Engineer: A phenylalanine juts from a helix at our site on a Nocardioides response regulator transcription factor. The binder is an antibody Fv, numbered sequentially along each chain.

Target: MDRVRRALVPAAAGGAPAVALVEPLTDRERDVLRLLPSRLTLREIASELFVSQNTLKFHLRVIYRKLGVNGRAEAVETARQLRLLGRG

Starting design: VH: QVQLVQSGAEVKKPGSSVKVSCKASGGIFSNLIISWVRQAPGQGLEYLGEVDAKYDAENYNKKFKGRVTITADKSTSTAYMELSSLRSEDTAVYYCARTIDSDPIDLGYFDYWGQGTMVTVSS VL: DVVMTQSPLSLPVTLGQPASISCRSSQSSLEDDDEPDLNWFQQRPGQSPRRLIYKVSNRSSGVPDRFSGSGSGTDFTLKISRVEAEDVGVYYCMQFLPTTITFGQGTKLEIK

Computed backbone of the complex, before any changes:
């Protein structure tokens, strides 16, 4: 919880929501993040995204750093809290 | 067959920068993550960061974010690590190490290491 | 932040005897069904590190079968069934954890 708060700043532009990440996720990182709530293993997620497991783990290191979390369950909870998982 | 060959030793003054190269051979460079690890005299190993050559993407140990820049040049199969604002505590051997990022089977991390580059920072 | 703790830090061993090195992580590794990304490296005096073990228990190519790795959760072990003179050096565990890559402090193996 406290790590997530340090990763956030108020959103400023265009009537945007009040909160945004200090370092935004790329489109690829969002694609990975959307698959984390599933029951897929990391191997299966890598397969869905057509990347190697080591490439996927690279993306996860970056995602977890940006979200201020230490693992998949925390990432999913934080993403729900920040409304990063839905299209709309 | 597989080789990671690093540039030679460097002696630097505090406040300057150093750039170490790591040339990979014996494989396909765009299938590699090149990572950088340092070892101060008599000390253990410390991760600095990495570059994924296929996607030209980087990640850094937060301790070094802001001072370390890691890049890859696919045309020469060479990765670079630049450390700025050098201090005496940056005196260390700097290693590059590789991870294969193209195999669907997870083959672990750092299967080959460079020979190391001694960087000495002194007045 | 994750800490990898090795014990012992100094390991004097008689030639031909077994050796065991412990590595403990301050938190559990990845939450999926894959094995933890726990690796073991050997650094002989004056040399670069060499990978011995990846993904807890898989020996790297060219590593003698007297080296074995095991463990789960937060506790991992490297074993050498019969120590030989060329095994002198420092042994490091290392783990990929989702936020970073972290090494243990090292265990210096010496022949007594």
């Amino acid at each position: 919880m406290d790590r997530v708060r340090r990763a956030l700043v108020p959103a400023a532009a265009g009537g945007a929501p009040a909160v945004a990440l200090v370092e935004p996720l790329t489109d690829r990182e969002r694609d990975v993040l959307r698959l984390l709530p599933s029951r897929l293993t990391l191997r299966e997620i890598a397969s869905e995204l057509f990347v190697s497991q080591n490439t996927l783990k690279f993306h996860l290191r970056v995602i977890y750093r940006k979200l201020g979390v230490n693992g998949r369950a925390e990432a999913v909870e934080t993403a729900r809290q920040l409304r990063l998982l839905g299209r709309g | 067959q597989v080789q990671l060959v690093q540039s030679g030793a460097e002696v630097k003054k505090p406040g300057s920068s150093v750039k170490v190269s790591c040339k990979a051979s014996g494989g396909i460079f765009s299938n590699l993550i090149i990572s950088w690890v340092r070892q101060a005299p008599g000390q253990g190993l410390e991760y600095l960061g990495e570059v994924d050559a296929k996607y030209d993407a980087e990640n850094y140990n937060k301790k070094f974010k802001g001072r370390v820049t890691i890049t890859a040049d696919k045309s020469t199969s060479t990765a670079y690590m630049e450390l700025s604002s050098l201090r005496s505590e940056d005196t260390a051997v700097y290693y590059c190490a590789r991870t294969i990022d193209s195999d669907p089977i997870d083959l672990g991390y750092f299967d080959y290491w460079g020979q190391g580059t001694m960087v000495t920072v002194s007045s | 932040d994750v800490v990898m703790t090795q014990s012992p830090l100094s390991l004097p061993v008689t030639l031909g005897q077994p050796a065991s090195i412990s590595c403990r992580s301050s938190q559990s590794s990845l939450e999926d069904d894959d094995e933890p990304d726990l690796n073991w490296f050997q650094q002989r005096p004056g040399q670069s590190p060499r990978r011995l073990i990846y993904k807890v228990s898989n020996r790297s190519s060219g590593v003698p079968d007297r080296f074995s790795g095991s463990g789960s959760g937060t506790d991992f072990t490297l074993k050498i069934s019969r120590v030989e003179a060329e095994d002198v050096g420092v042994y490091y565990c290392m783990q990929f954890l989702p936020t970073t890559i972290t090494f243990g402090q090292g265990t210096k193996l010496e022949i007594k």

Analyst: All structures and binding changes here are computed predictions, not measurements.

Engineer: Heavy Thr99 rests against target Asn54, and light Asp32 against target Leu42. With heavy Thr99→Ser and light Asp32→Ala, is the binder predicted to become less sticky?

Analyst: No, about equally sticky in the model, so the start remains the working design. Serine only grazes Asn54 and alanine brushes target Thr41, suggesting neither original contact is essential.

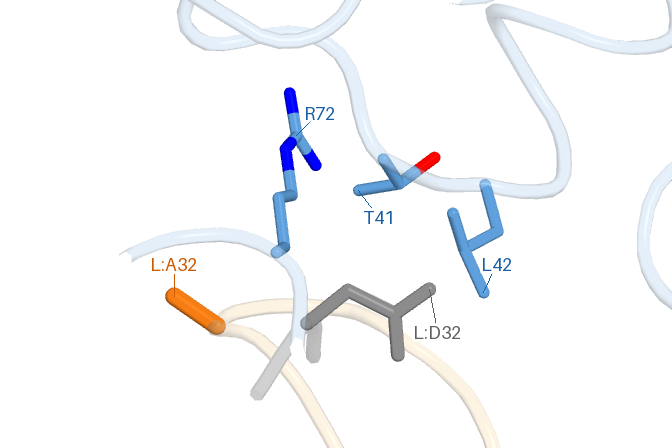
Light Asp32→Ala, old side chain gray and new orange, with target Thr41, Leu42 and Arg72 in blue. Only one of the repeated predictions is pictured each time, with dashes for its possible hydrogen bonds; the text follows the consensus of the predictions, so the two can differ.

Engineer: Heavy Asp103 in CDR-H3 skims target Ser52, while light Thr99 leans on target Tyr64. Are heavy Asp103→Tyr and light Thr99→Ser likely to reinforce the interaction?

Analyst: Yes, it is predicted to strengthen, and both enter the working design. Tyrosine lies against target Phe50 and Val51, while serine just reaches target Arg61. That hydrophobic patch may disfavor an acid, but the replacements' effects are inseparable.

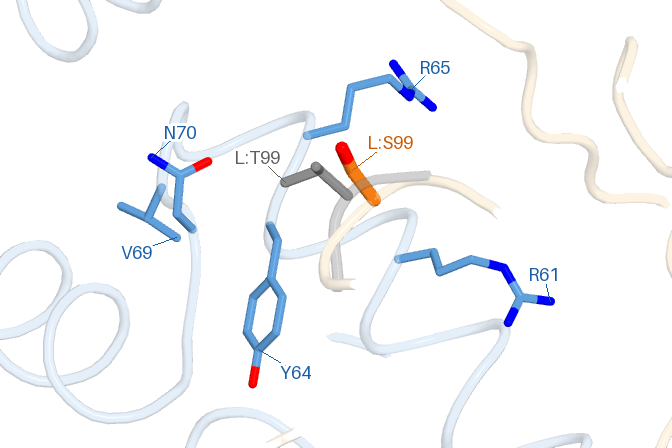
Light Thr99→Ser beside target Arg61, Tyr64 and Asn70.

Engineer: Heavy Asn59 in CDR-H2 touches target Val62 and hydrogen-bonds to target Arg65. Does Asn59→Trp improve predicted affinity?

Analyst: No, predicted affinity drops sharply, so asparagine stays. Tryptophan loses the Arg65 bond and presses against target Arg61, which loses its hydrogen bond to heavy Tyr109. The bulky ring probably disrupts this polar network.

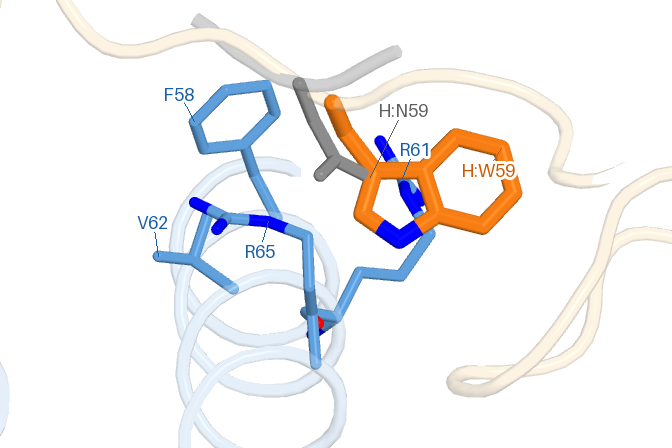
Heavy Asn59→Trp among target Phe58, Arg61, Val62 and Arg65.

Engineer: Heavy Ile33 in CDR-H1 meets that phenylalanine, target Phe58. Does Ile33→Val make the modelled binder less sticky?

Analyst: Yes, less sticky by prediction, so isoleucine remains. Valine still touches the ring but, being one carbon smaller, may cover it less fully.

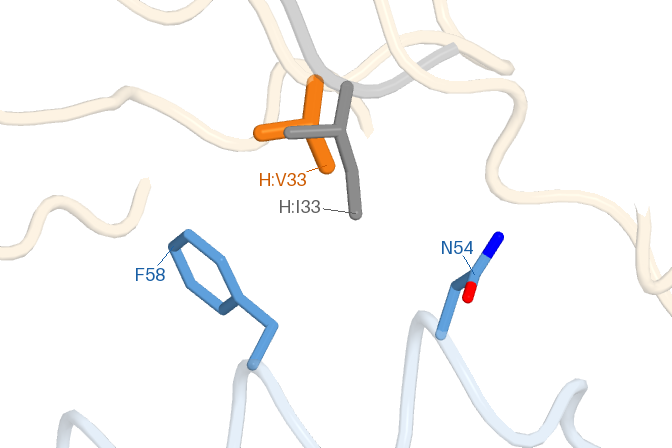
Heavy Ile33→Val with target Asn54 and Phe58.

Engineer: Light Asp34 grazes target Arg43, and light Pro98 sits against target Asn70. Are light Asp34→Gly and Pro98→Ala likely to reinforce binding?

Analyst: No, they are predicted to undermine it, and neither is kept. Glycine has no lasting contact, and alanine meets target Leu60. Either could make its loop too flexible.

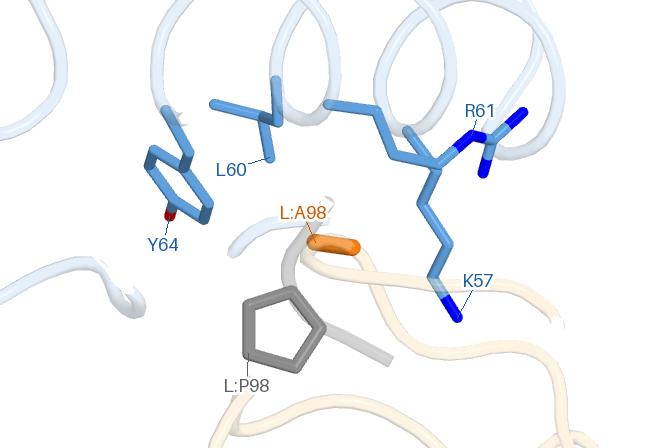
Light Pro98→Ala near target Leu60, Arg61 and Tyr64, with the old binder overlaid on the new pose.

Engineer: Heavy Asp101 touches target Thr55 and makes a backbone hydrogen bond to it; light Leu30 contacts target Leu42. Do heavy Asp101→Phe and light Leu30→Phe improve computed affinity?

Analyst: No, computed affinity is steady, and the working design stands. The heavy-chain ring meets Thr55, and the light-chain ring spans target Leu42, Lys57, Leu60 and Arg61. Contacts lost at target Asn54 may offset the gains.

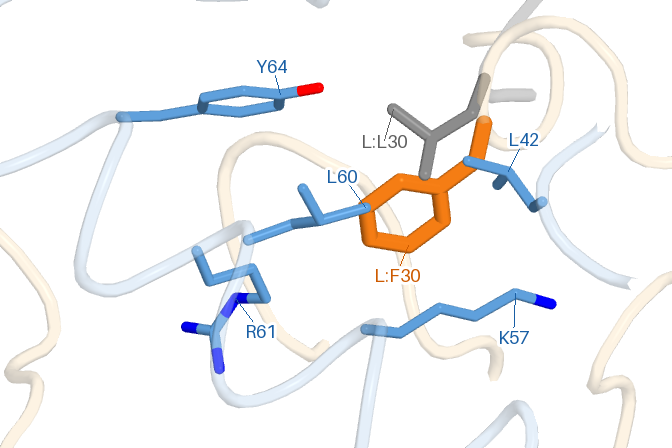
Light Leu30→Phe with target Leu42, Lys57, Leu60 and Arg61.

Engineer: Light Ser99 and Thr100 in CDR-L3 both brush target Arg61. Is the mutant with Ser99→Asp and Thr100→Asp expected to be less sticky?

Analyst: Yes, less sticky in the model, so it is set aside. Light Asp99 skims target Arg61 and Asn70, while light Asp100 finds no stable partner. The acids gain no salt bridge, and heavy Asn59 loses its bond to target Arg65, which may contribute.

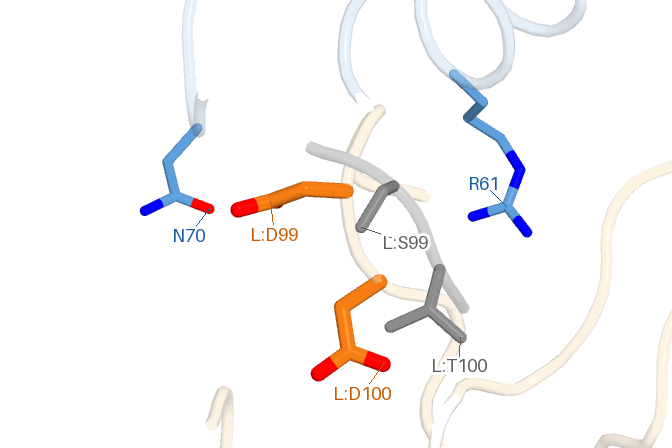
Light Ser99→Asp and Thr100→Asp near target Arg61 and Asn70.

Engineer: Light Leu97 has no persistent target contact. Is Leu97→Trp likely to reinforce the interaction?

Analyst: No, the predicted interaction weakens, so leucine stays. Tryptophan hardly reaches target Arg61, and light Leu30 leaves target Leu42. The added bulk may disturb neighboring loops.

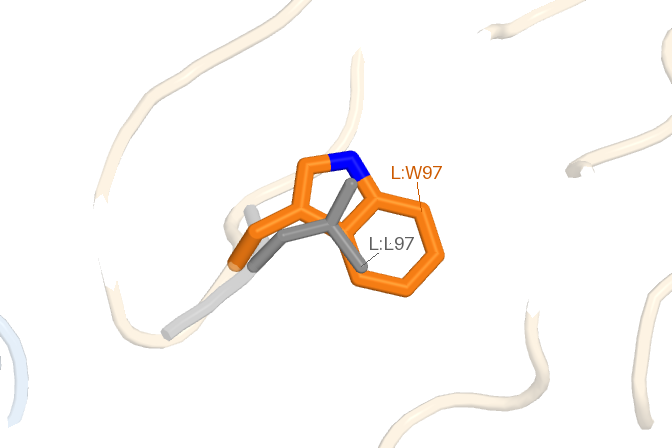
Light Leu97→Trp, with no target residue close enough to draw.

Engineer: Heavy Asp52 in CDR-H2 lies against target Phe58. Does Asp52→Ser improve predicted affinity?

Analyst: Yes, predicted affinity improves, and serine joins the working design. It keeps the Phe58 contact, while heavy Glu58 gains a backbone hydrogen bond to target Arg65. A neutral group is probably easier to bury beside the ring than a charge.

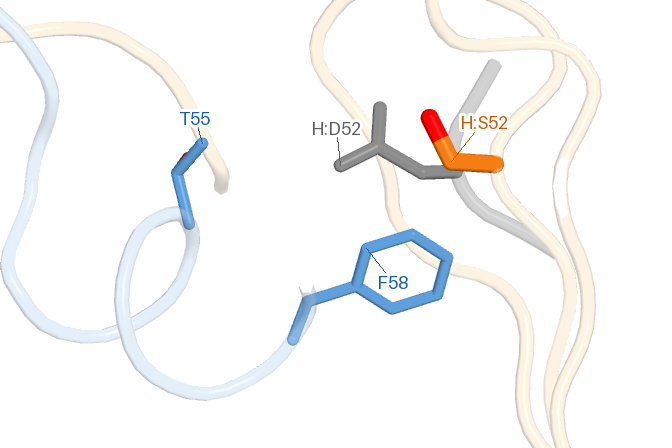
Heavy Asp52→Ser beside target Thr55 and Phe58.

Engineer: Heavy Glu50 touches target Phe58 and forms a salt bridge with target Arg61; heavy Tyr109 rests on target Asn54. Do heavy Glu50→Tyr and Tyr109→Gln make the modelled binder less sticky?

Analyst: Yes, far less sticky by prediction, and both are dropped. The new tyrosine touches Phe58 and glutamine hydrogen-bonds to Asn54, but the salt bridge disappears, as does heavy Asn59's bond to target Arg65. Those losses plausibly matter, though neither replacement can be blamed alone.

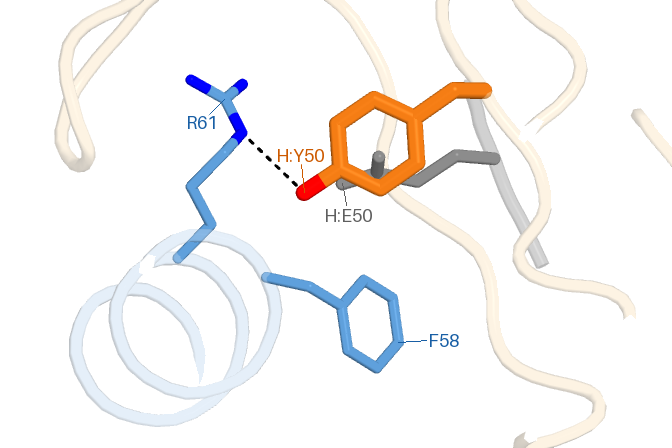
Heavy Glu50→Tyr with target Phe58 and Arg61.

Engineer: Heavy Tyr103 covers target Phe50 and Val51. Is Tyr103→Arg likely to reinforce binding?

Analyst: No, predicted binding is left much as is, and tyrosine stays. Arginine covers both residues and hydrogen-bonds to Phe50's backbone, so an aromatic ring seems optional.

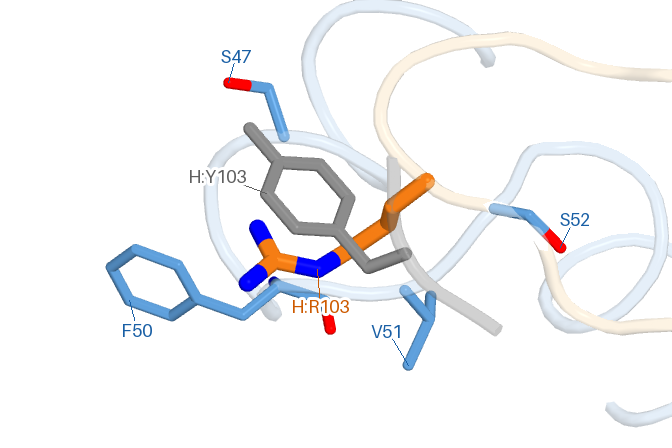
Heavy Tyr103→Arg near target Phe50, Val51 and Ser52.

Engineer: Light Phe96 in CDR-L3 leans on target Arg61. Does Phe96→Val improve computed affinity?

Analyst: Yes, computed affinity improves, and valine is carried forward. It only grazes target Lys57 and Arg61, but heavy Tyr109 gains hydrogen bonds to Arg61 and the backbone of target Asn54. Removing the ring may let these neighbors settle.

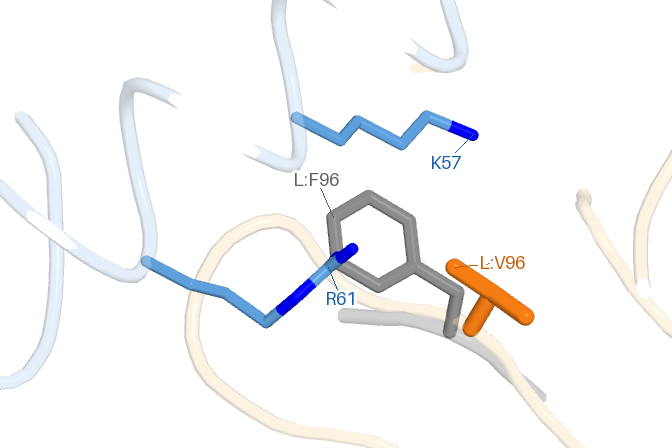
Light Phe96→Val beside target Lys57 and Arg61.

Engineer: Heavy Ser102 makes a backbone hydrogen bond to target Ser52, and light Val96 has those glancing contacts. With heavy Ser102→Thr and light Val96→Ile, is the binder predicted to be less sticky?

Analyst: No, about equally sticky in the model, so neither is adopted. Threonine merely brushes Ser52, and isoleucine mirrors valine's contacts. Both positions seem to tolerate an extra carbon.

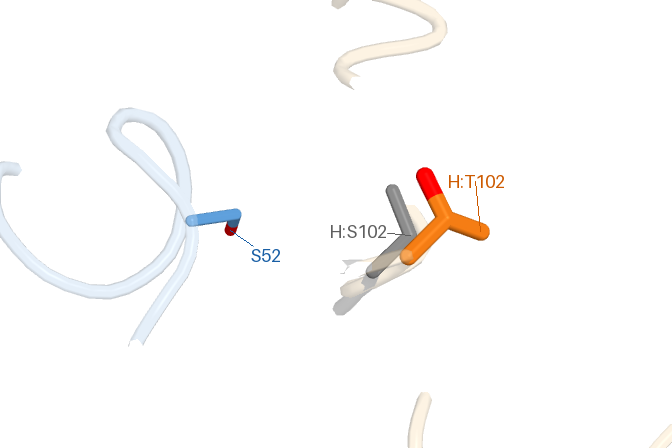
Heavy Ser102→Thr beside target Ser52.

Engineer: Heavy Tyr103 still covers target Phe50 and Val51; light Ser99 skims target Arg61, Tyr64 and Asn70. Are heavy Tyr103→Ser and light Ser99→Asp likely to reinforce the interaction?

Analyst: No, it is predicted to hold level, and the working design is unchanged. Aspartate settles against Tyr64 and Asn70. Serine keeps Val51 and hydrogen-bonds to target Thr55 and the backbone of target Ser52, perhaps compensating for the missing ring.

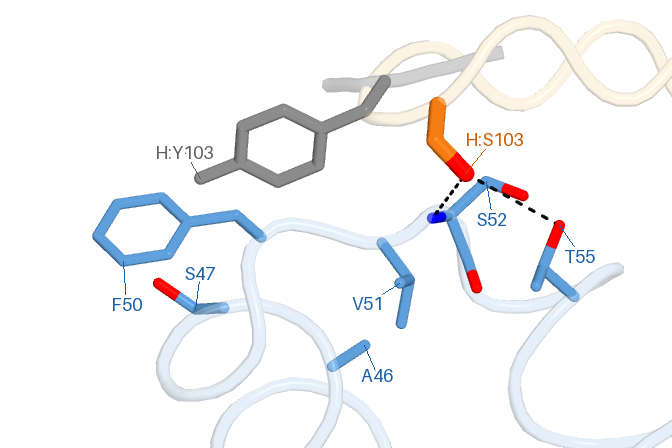
Heavy Tyr103→Ser with target Phe50, Val51, Ser52 and Thr55.

Engineer: Heavy Glu58 makes its backbone bond to target Arg65 but sits near another acid, target Glu23. Does Glu58→Asp improve predicted affinity?

Analyst: No, predicted affinity is steady, so glutamate remains. Aspartate keeps the bond and adds a salt bridge to Arg65, yet stays near Glu23. The contacts don't explain why the bridge brings no gain.

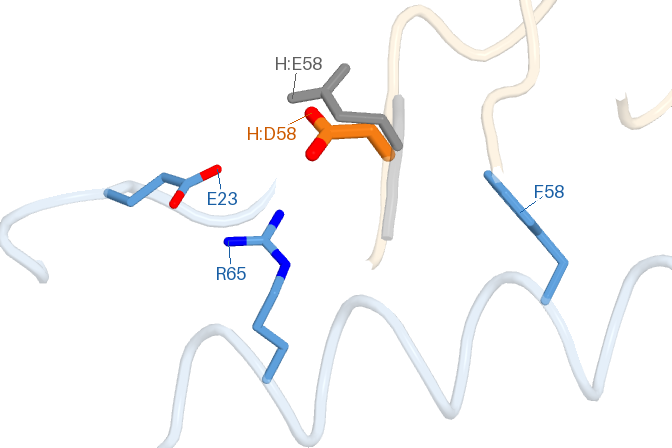
Heavy Glu58→Asp with target Glu23, Phe58 and Arg65.

Engineer: Which design ranks highest overall?

Analyst: The one with heavy Asp52→Ser and Asp103→Tyr plus light Phe96→Val and Thr99→Ser. Its predicted binding is far better than the start's, and its interface is modelled with confidence.

Final design: VH: QVQLVQSGAEVKKPGSSVKVSCKASGGIFSNLIISWVRQAPGQGLEYLGEVSAKYDAENYNKKFKGRVTITADKSTSTAYMELSSLRSEDTAVYYCARTIDSYPIDLGYFDYWGQGTMVTVSS VL: DVVMTQSPLSLPVTLGQPASISCRSSQSSLEDDDEPDLNWFQQRPGQSPRRLIYKVSNRSSGVPDRFSGSGSGTDFTLKISRVEAEDVGVYYCMQVLPSTITFGQGTKLEIK

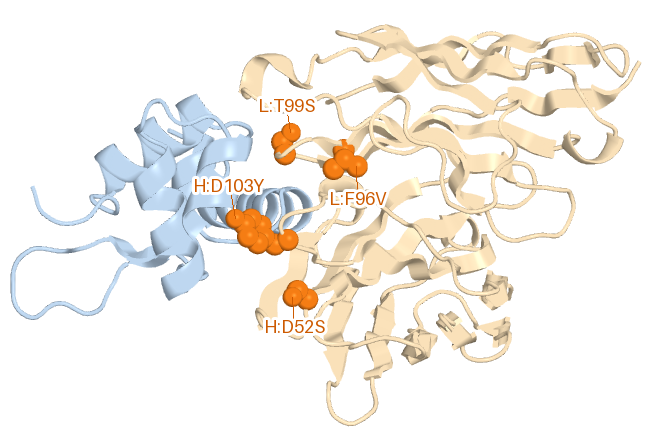
The final complex, target pale blue and binder pale orange, with side chains that differ from the start as orange spheres.

Engineer: What does this target want from a binder?

Analyst: The predictions favor surrounding target Phe58 with hydrophobic heavy Ile33 and small, neutral heavy Ser52. They also favor polar partners for the target's basic residues: heavy Glu50 and Tyr109 for Arg61, heavy Asn59 for Arg65, and light Asp34 and Asp37 for Lys57. CDR-H3 supplies hydrogen bonds to target Ser52, Asn54 and Thr55. Light position 96 suits a branched aliphatic side chain, while heavy 103 accepts tyrosine, arginine or, in a paired mutant, serine.

They disfavor shortening heavy Ile33 and placing tryptophan at heavy 59 or light 97. On paired evidence only, they also disfavor replacing heavy Glu50 and Tyr109, loosening light 34 and 98, or putting acids at both light 99 and 100.